Student: The target is a TIGR01458 family HAD-type hydrolase from the Bacteroidota/Chlorobiota group, and its sequence is: MKQPLLIDFDGVLQIDNKIIEDTKILFDYLKESGRKACILSNSSLYGEEELKEMFNKAKIKIEIPILTTVDTSVNYLQNNYKNAAVYVSENILKYFNDFLEYQNPEAVLIGDIGEKWNYTLMQTIFEFINNGAKLIAMHKNNFWQKPGRGIVLDSGTFVHALEFATNKKAKLIGKPSRIYFESALKKIGCSANEKFIMLGDDLISDMEGAKNLNAETILIYTGKTKPPLSSSEKKDIDYEVKKIKEVVEILKNKG
The starting binder, a 63-residue minibinder, is: MTKYQRRARNLIDRFRPWLSEEEIEELKAEFMAVAAKLEDEEEFARLFRRILKAVRRKLARRR

Predicted starting complex, target first:
């Protein structure tokens, strides 16, 4: 059986908020070869439905699943807790309706709430954690480049502050966590232990994350990481490519 | 309390850290009777959006 392919979204299939046309080359190969694949996104702003809409607007047919931190968080909460206090962007809050609880939650899930952070909210969450709620983070990015505003704080900054105040570590849902890669494999019908190929643009979340599960790794220079790399940076990278077409050539040579 | 009233209350309570007790009670007064009459998820989805819009208006007045 061909090894499954896990594909990062941002910096690989989407550049500058646009689905790149070269995505078709990869999707045509996947359909033709029958290789199982899943798209992975660390975005906590969009669920699977929203990402599929982006492909539809770009007129690119998508026939492989998409895993997001949103979908993974819903599944994780459903499997582990009766209820949770959920602090996420308003467009995805609806996915959590069945287990919201803001009086005495079993868990607190933190995604992106932007500028809505303040002392009162931090104190509220601090009290939830001190009363036994599990702290869960969709991702732990410290800052990001916001169109029209520059570099701004991200949710990980506030998660770190809560970890410091409570002396407890948040459960991380997204990359580079093991649970995220395993969830993607399960979503495409593979064993959680299946050896896979990771295509990504980030040295830590994609390359190191996947290598910790003994994956083969393809770094593409279309996004965050720029050549040349030091010897230490290359330790988690099996292939370096500049274009999606080169990815397809590598995959064809593997069978 | 119906399941839709419970879900509407829970949604309003999510915003308690940013709203005064008076504002929370105003939202509950506006929406809890409507929530009591809901019969399906499509109706609740529309109420959900109305609640968020009302919250945004209250938050905008604070800026």
């Amino acid at each position: 059986m061909k090894q499954p392919l896990l594909i990062d979204f941002d910096g690989v299939l989407q550049i500058d908020n646009k689905i790149i046309e070269d995505t078709k080359i990869l999707f045509d190969y996947l359909k033709e070869s029958g290789r199982k694949a899943c798209i992975l996104s660390n975005s906590s702003l969009y669920g699977e439905e929203e990402l599929k809409e982006m492909f539809n607007k770009a007129k690119i047919k998508i026939e492989i699943p998409i895993l997001t931190t949103v979908d993974t968080s819903v599944n994780y909460l459903q499997n582990n807790y009766k209820n949770a206090a959920v602090y996420v962007s308003e467009n995805i809050l609806k996915y959590f309706n069945d287990f919201l609880e803001y009086q005495n939650p079993e868990a607190v899930l933190i995604g992106d709430i932007g500028e809505k952070w303040n002392y009162t909210l931090m104190q509220t969450i601090f009290e939830f954690i001190n009363n036994g709620a599990k702290l869960i983070a969709m991702h732990k990015n410290n800052f990001w480049q916001k169109p029209g505003r520059g570099i701004v704080l991200d949710s990980g900054t506030f998660v770190h502050a809560l970890e410091f105040a409570t002396n407890k570590k948040a459960k991380l849902i997204g990359k580079p966590s093991r649970i995220y890669f395993e969830s993607a494999l399960k979503k495409i019908g593979c064993s959680a232990n299946e050896k896979f190929i990771m295509l990504g643009d980030d040295l830590i979340s994609d390359m190191e994350g996947a290598k910790n599960l003994n994956a083969e790794t393809i770094l593409i220079y279309t996004g965050k990481t720029k050549p040349p790399l030091s010897s230490s940076e290359k330790k988690d990278i099996d292939y370096e490519v500049k274009k999606i077409k080169e990815v397809v050539e590598i995959l064809k040579n593997k069978g | 309390m119906t399941k839709y009233q419970r879900r509407a209350r829970n949604l309003i309570d999510r915003f308690r850290p940013w709203l005064s007790e008076e504002e929370i009670e105003e939202l509950k007064a506006e929406f809890m009777a409507v929530a009591a009459k809901l019969e399906d998820e499509e109706e609740f989805a529309r109420l959900f959006r109305r609640i968020l819009k009302a919250v945004r208006r209250k938050l905008a007045r604070r800026r």
Every structure and every effect discussed here is computed, called from how a structure prediction model judges the interface, with no lab measurement behind it.

Student: Round one makes two edits together, N10E in helix 1 and F48A in helix 3. In which direction do they shift affinity for the target?

Tutor: Downward; the predicted affinity drops. The contacts can't say why, because the model doesn't settle on a way to dock either the starting design or this variant. N10E swaps a neutral amide for an acid, and F48A trims a large aromatic ring to a methyl group, but neither can be tied to a target residue. The starting design stays the reference.

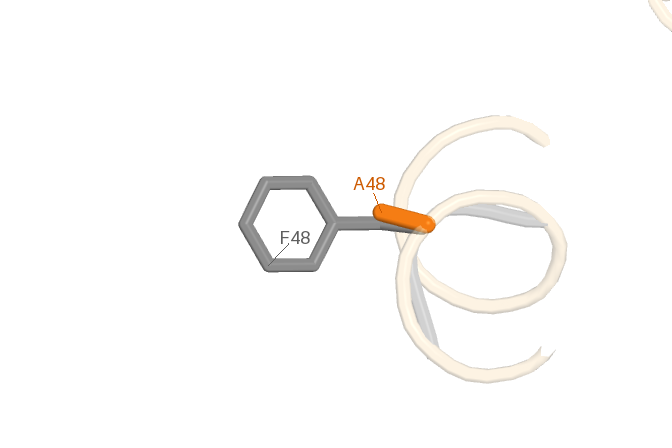
Close-up of F48A, with the old binder laid onto the new pose and no target residue near enough to be drawn; in all close-ups the old side chain is gray, the new one orange and the target's residues blue. Each close-up shows one of several predicted models, with close polar atoms joined by dashes; only those that persist from model to model count as bonds in the text.

Student: Round two is a single edit, F44R in helix 3, trading an aromatic ring for a positive charge. If I introduce it, does binding go down?

Tutor: Yes, it is predicted to drop. Again there is no dependable docking before or after, so the contacts leave the result unexplained. The reference is still the starting design.

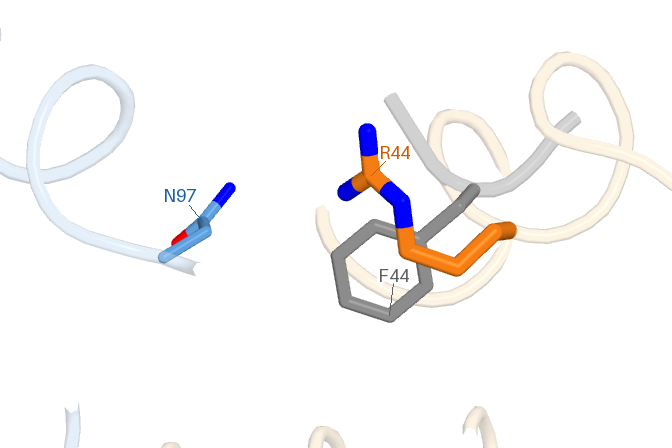
Close-up of F44R, with the target's N97 drawn.

Student: Round three is R7L in helix 1, which replaces a long charged side chain with a greasy one. True or false: with R7L, the binder no longer binds the target as well as the reference?

Tutor: True, by prediction; it binds less well. The edit removes a positive charge, but with no reliable placement of the binder we can't say what that charge was doing. The reference doesn't change.

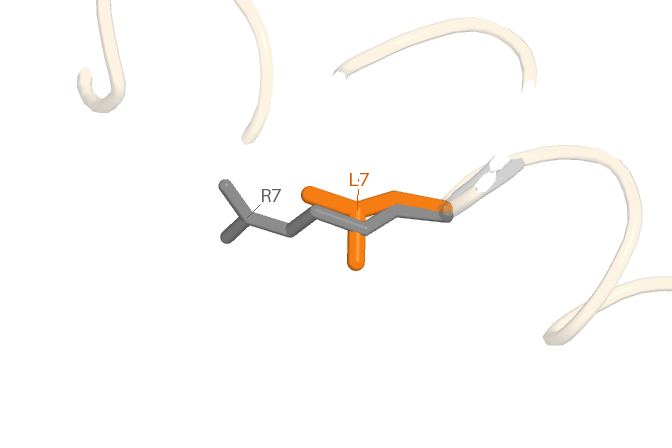
Close-up of R7L, with the old binder laid onto the new pose and no target residue near enough to be drawn.

Student: Round four pairs R14H in helix 1 with F48M in helix 3. Would that be considered an affinity-maturing change?

Tutor: Yes, the pair is predicted to mature affinity, and by a large margin. The model now docks the binder with confidence. H14 hydrogen-bonds to the backbone of the target's V86 and to Y102, and rests against Y87, L93 and Y102. M48 lies against L93 and K94. A plausible reason is that histidine offers both a flat ring and polar atoms to a patch that is partly aromatic, while methionine is greasy and flexible. The two came together, so neither can claim the gain. Both are carried forward in the new reference.

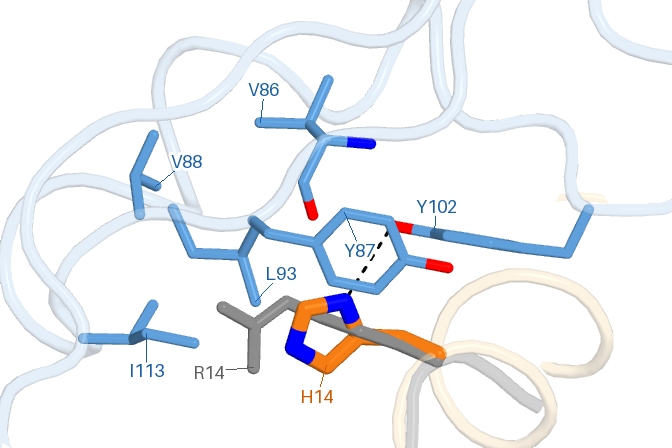
Close-up of R14H, with the target's V86, Y87, V88, L93, Y102 and I113 drawn.

Student: Round five changes W18, in the loop after helix 1, and L52, in helix 3: W18I and L52N. Does the binder attach to the target better than before?

Tutor: No, it is predicted to attach far less well. In the reference, W18 sits against the target's Y87, K116 and L121 and hydrogen-bonds to the backbone of K116, while L52 lies against E90. With both edits the confident docking disappears. Isoleucine has neither an aromatic ring nor a polar group to replace what tryptophan does, which probably hurts, though L52N may share the blame. Neither edit is kept.

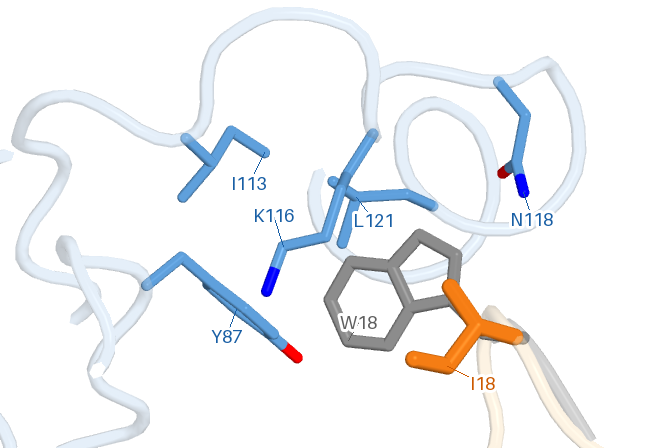
Close-up of W18I, with the variant laid onto the earlier design's pose and the target's Y87, I113, K116, N118 and L121 drawn.

Student: Round six puts R7W in helix 1 together with V55A in helix 3. Could this cost the binder some of its grip on the target?

Tutor: No, the grip is predicted to tighten. R7 had a salt bridge with the target's D98. W7 gives that up, but hydrogen-bonds to D98 and covers both N97 and D98. The likely benefit is a broad side chain that still has a polar group. Residue 55 has no lasting contact with the target before or after, so the contacts give V55A no visible role, but the two edits weren't separated. Both join the reference.

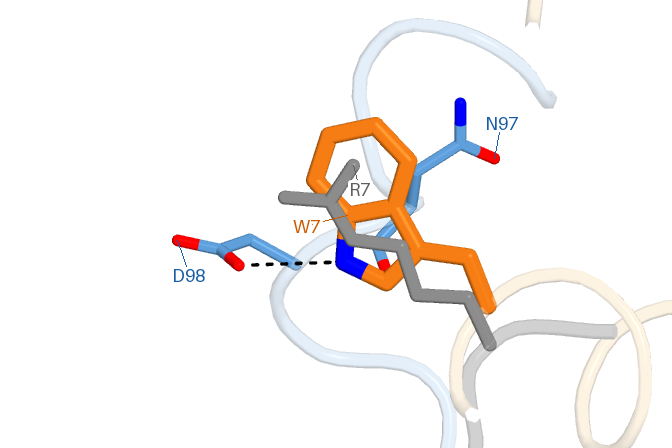
Close-up of R7W, with the target's N97 and D98 drawn.

Student: Round seven is H14R in helix 1, which restores the starting residue there, plus R56G in helix 3. In which direction does affinity shift?

Tutor: Downward, with a large predicted drop. H14's hydrogen bonds to Y102 and the V86 backbone are lost, as is the salt bridge between R56 and the target's E90, and the model no longer finds a dependable docking. Arginine is longer than histidine and fully charged, so it may not fit the same spot; glycine has no side chain to reach E90. Which matters more is open. The reference keeps H14 and R56.

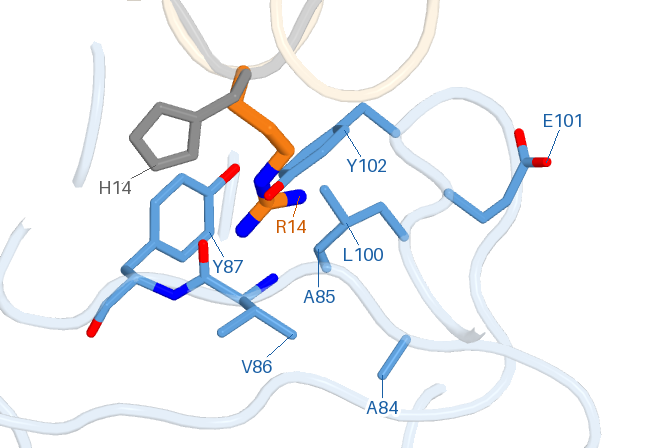
Close-up of H14R, with the variant laid onto the earlier design's pose and the target's A84, A85, V86, Y87, L100, E101 and Y102 drawn.

Student: Round eight combines W7Y in helix 1 with F44L in helix 3. If I introduce both, does binding go down?

Tutor: Yes, it is predicted to drop. Y7 keeps the hydrogen bond to D98 but no longer covers N97. F44 had been resting against N97 too, and L44 reaches nothing lasting. M48 also loses its contacts with L93 and K94. Both new side chains are smaller, so they probably fill this area less well. Neither is carried forward.

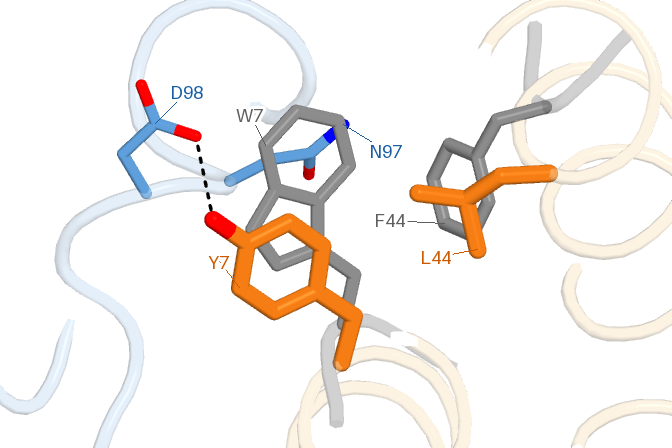
Close-up of W7Y and F44L, with the target's N97 and D98 drawn.

Student: Round nine takes F15L, at the end of helix 1, with P17I in the loop beside it. True or false: the binder no longer binds as well as the reference?

Tutor: True, by prediction, and the loss is large. F15 only grazes the target's E90 and K116, and L15 has no lasting contact. P17 sits against L121, whereas I17 meets Y87 and I113. The whole binder docks differently, so a residue-by-residue comparison explains little. The reference stands.

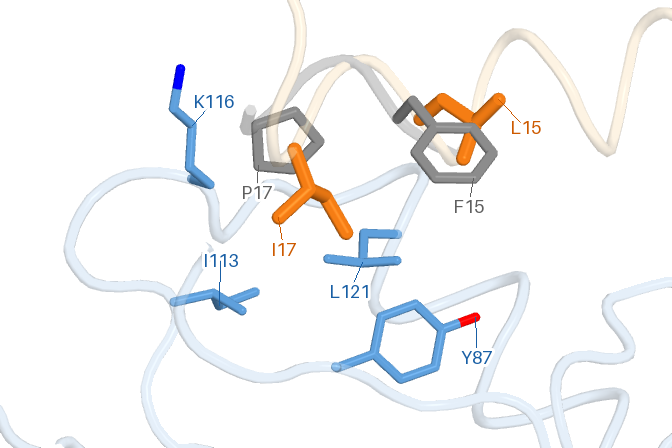
Close-up of P17I and F15L, with the old binder laid onto the new pose and the target's Y87, I113, K116 and L121 drawn.

Student: Round ten tries F44R again, alone, now on a reference that carries W7, H14, M48 and A55. Would it be considered affinity-maturing here?

Tutor: Yes, it is predicted to mature affinity. F44 merely rested against N97; R44 forms a salt bridge with the target's D98. Nearby, W7 gains a hydrogen bond to N97 but leaves D98's surface, and L11 now touches L100. The simplest reading is opposite charges pairing. The same edit was predicted to hurt in round two, when no docking was settled, so its value seems to depend on the surrounding design. R44 joins the reference.

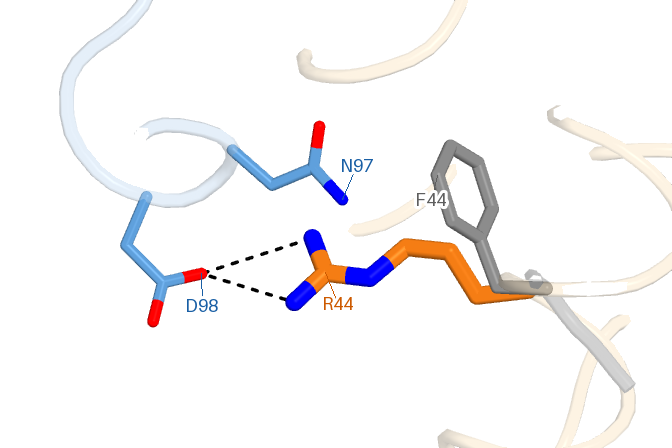
Close-up of F44R, with the target's N97 and D98 drawn.

Student: Round eleven is D13V in helix 1 with R44Q in helix 3. Does the binder attach better than before?

Tutor: No, it is predicted to attach far less well. Residue 13 rests against the target's Y102 either way. Q44 has no charge, so the salt bridge to D98 goes, and nothing lasting replaces it. That probably contributes, but the pair can't be untangled. D13 and R44 stay.

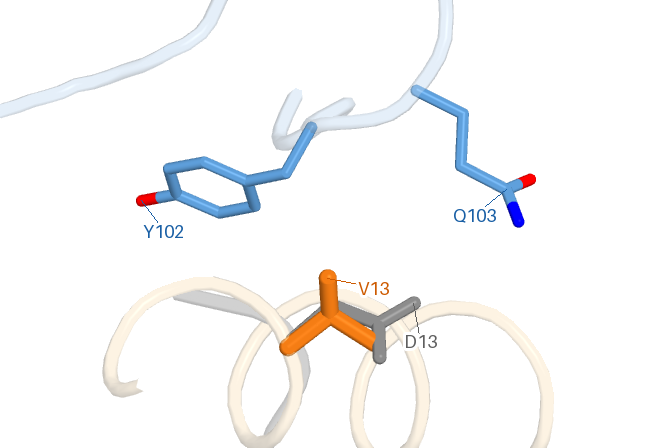
Close-up of D13V, with the target's Y102 and Q103 drawn.

Student: Round twelve is N10D alone, in helix 1, an amide for an acid of nearly the same size. Could it cost the binder some of its grip?

Tutor: Yes, the grip is predicted to loosen greatly. N10 hydrogen-bonds to the backbone of the target's L100 and lies against that residue; with D10, confident docking is gone. Since size hardly changes, the added negative charge is the likely culprit. The reference keeps N10.

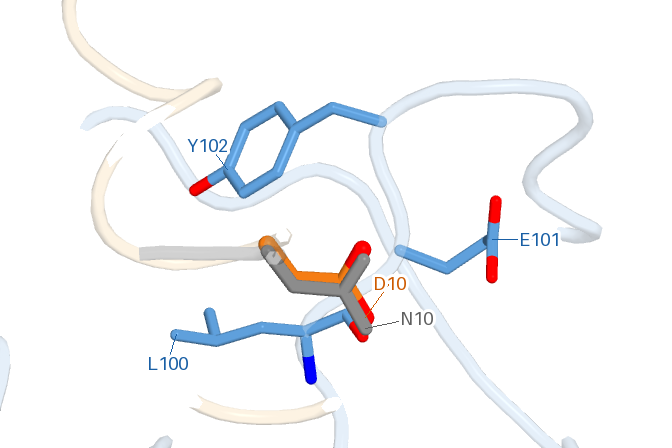
Close-up of N10D, with the target's L100, E101 and Y102 drawn.

Student: Round thirteen swaps aromatics: H14W in helix 1 and W18F in the loop. Which way does affinity shift?

Tutor: Downward, by prediction. W14 keeps the hydrogen bond to the V86 backbone and gains K116, but loses L93 and the hydrogen bond to Y102. F18 still touches K116 and L121, but loses Y87 and the hydrogen bond to K116's backbone; its side chain has no polar group to make one. L11 also leaves L100. The lost polar contacts may explain the drop, without saying which edit weighs more. Neither is kept.

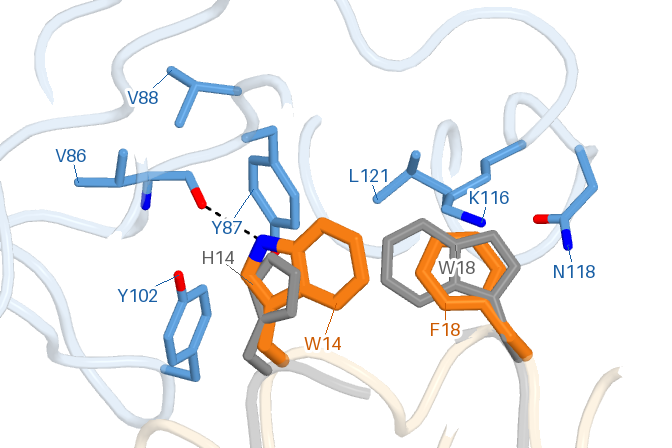
Close-up of H14W and W18F, with the target's V86, Y87, V88, Y102, K116, N118 and L121 drawn.

Student: Round fourteen edits two helix 3 positions, L52V and R56H. Does binding go down?

Tutor: No, it is predicted to hold steady. V52 is shorter and just grazes E90, where L52 rested against it. H56 replaces R56's salt bridge with a hydrogen bond to E90 and still lies against it. Keeping a polar partner for E90 may be enough, though two small effects could also cancel. With no gain, the reference is unchanged.

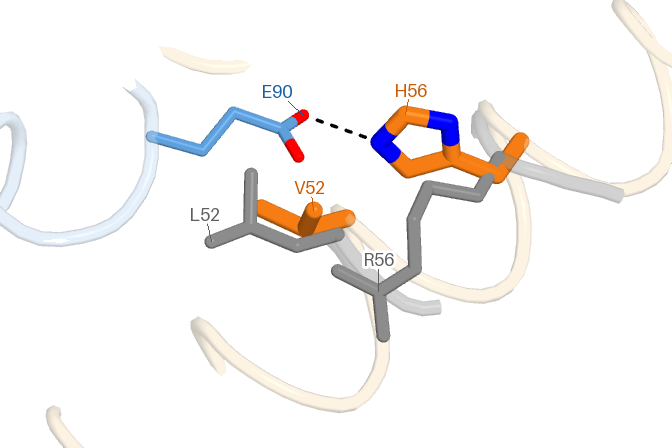
Close-up of R56H and L52V, with the target's E90 drawn.

Student: Round fifteen is L11I in helix 1. True or false: the binder no longer binds as well as the reference?

Tutor: False; it is predicted to bind about as well. I11 still sits against L100, and N10 picks up contact with Y102, including a hydrogen bond to its backbone. The two side chains are equally greasy and similar in size, which fits the flat result. L11 remains.

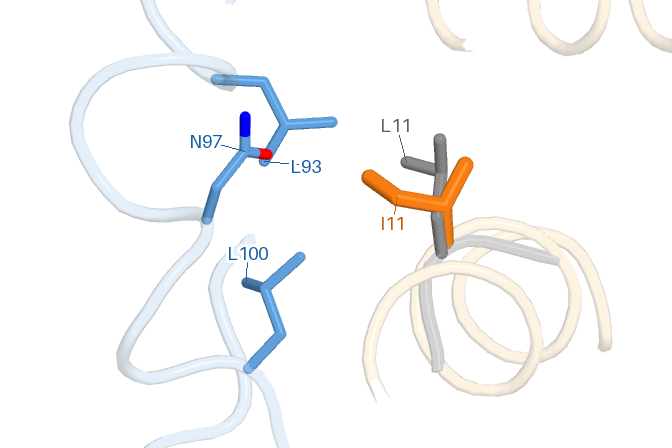
Close-up of L11I, with the target's L93, N97 and L100 drawn.

Student: Round sixteen joins F15L in helix 1 with R56M in helix 3. Would that be considered affinity-maturing?

Tutor: No, it is predicted to erode affinity severely. R56's salt bridge with E90 and F15's light touch on the same residue both vanish, along with confident docking. Methionine has no charge to offer E90, a likely part of the problem, but F15L can't be cleared. The reference survives intact.

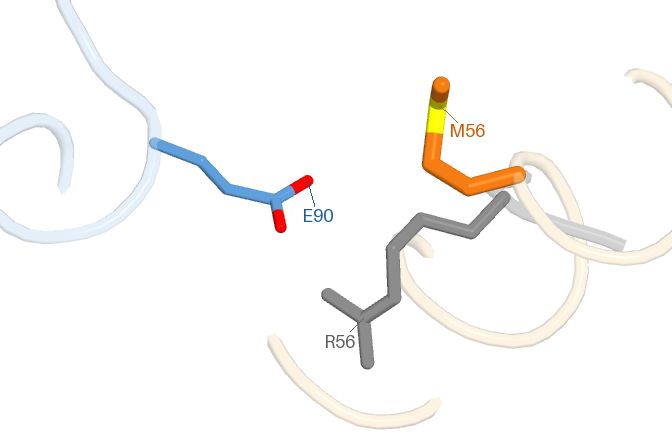
Close-up of R56M, with the variant laid onto the earlier design's pose and the target's E90 drawn.

Student: So which design is best overall?

Tutor: The reference from round ten, predicted to be far better than the start. It carries R7W, R14H, F44R, F48M and V55A: MTKYQRWARNLIDHFRPWLSEEEIEELKAEFMAVAAKLEDEEERARLMRRILKAARRKLARRR

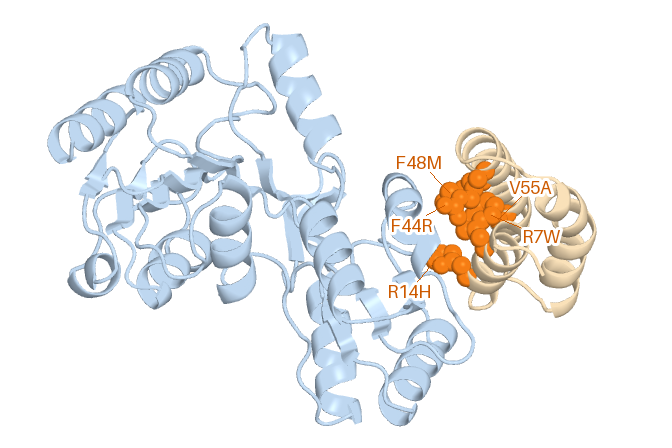
The whole final complex, with the target pale blue, the binder pale orange, and the side chains that differ from the start shown as orange spheres.

Student: What does this target want from a binder?

Tutor: The predictions favor a neutral amide at position 10, beside L100; an acid there is the clearest thing to avoid, since N10D was tested alone. They also favor positive charge facing the target's acids: R44 for D98, shown by a single edit once docking was settled, and R56 for E90, where histidine seems tolerable but glycine and methionine came with large losses in paired edits.

Around Y87, L93, Y102 and K116, they favor rings that also have polar atoms: H14 and W18. Every replacement tried there in the docked design was predicted to do worse, though always alongside another edit. W7 suits N97 and D98 in the same way, with similar doubt. Greasy side chains serve at 11, where leucine and isoleucine look interchangeable, and at 48, where methionine meets L93, K94 and N97. P17 lies against T120 and L121 and makes a backbone hydrogen bond to N118, so that loop is best left alone, as is F15, whose change to leucine appeared in two large losses but never by itself.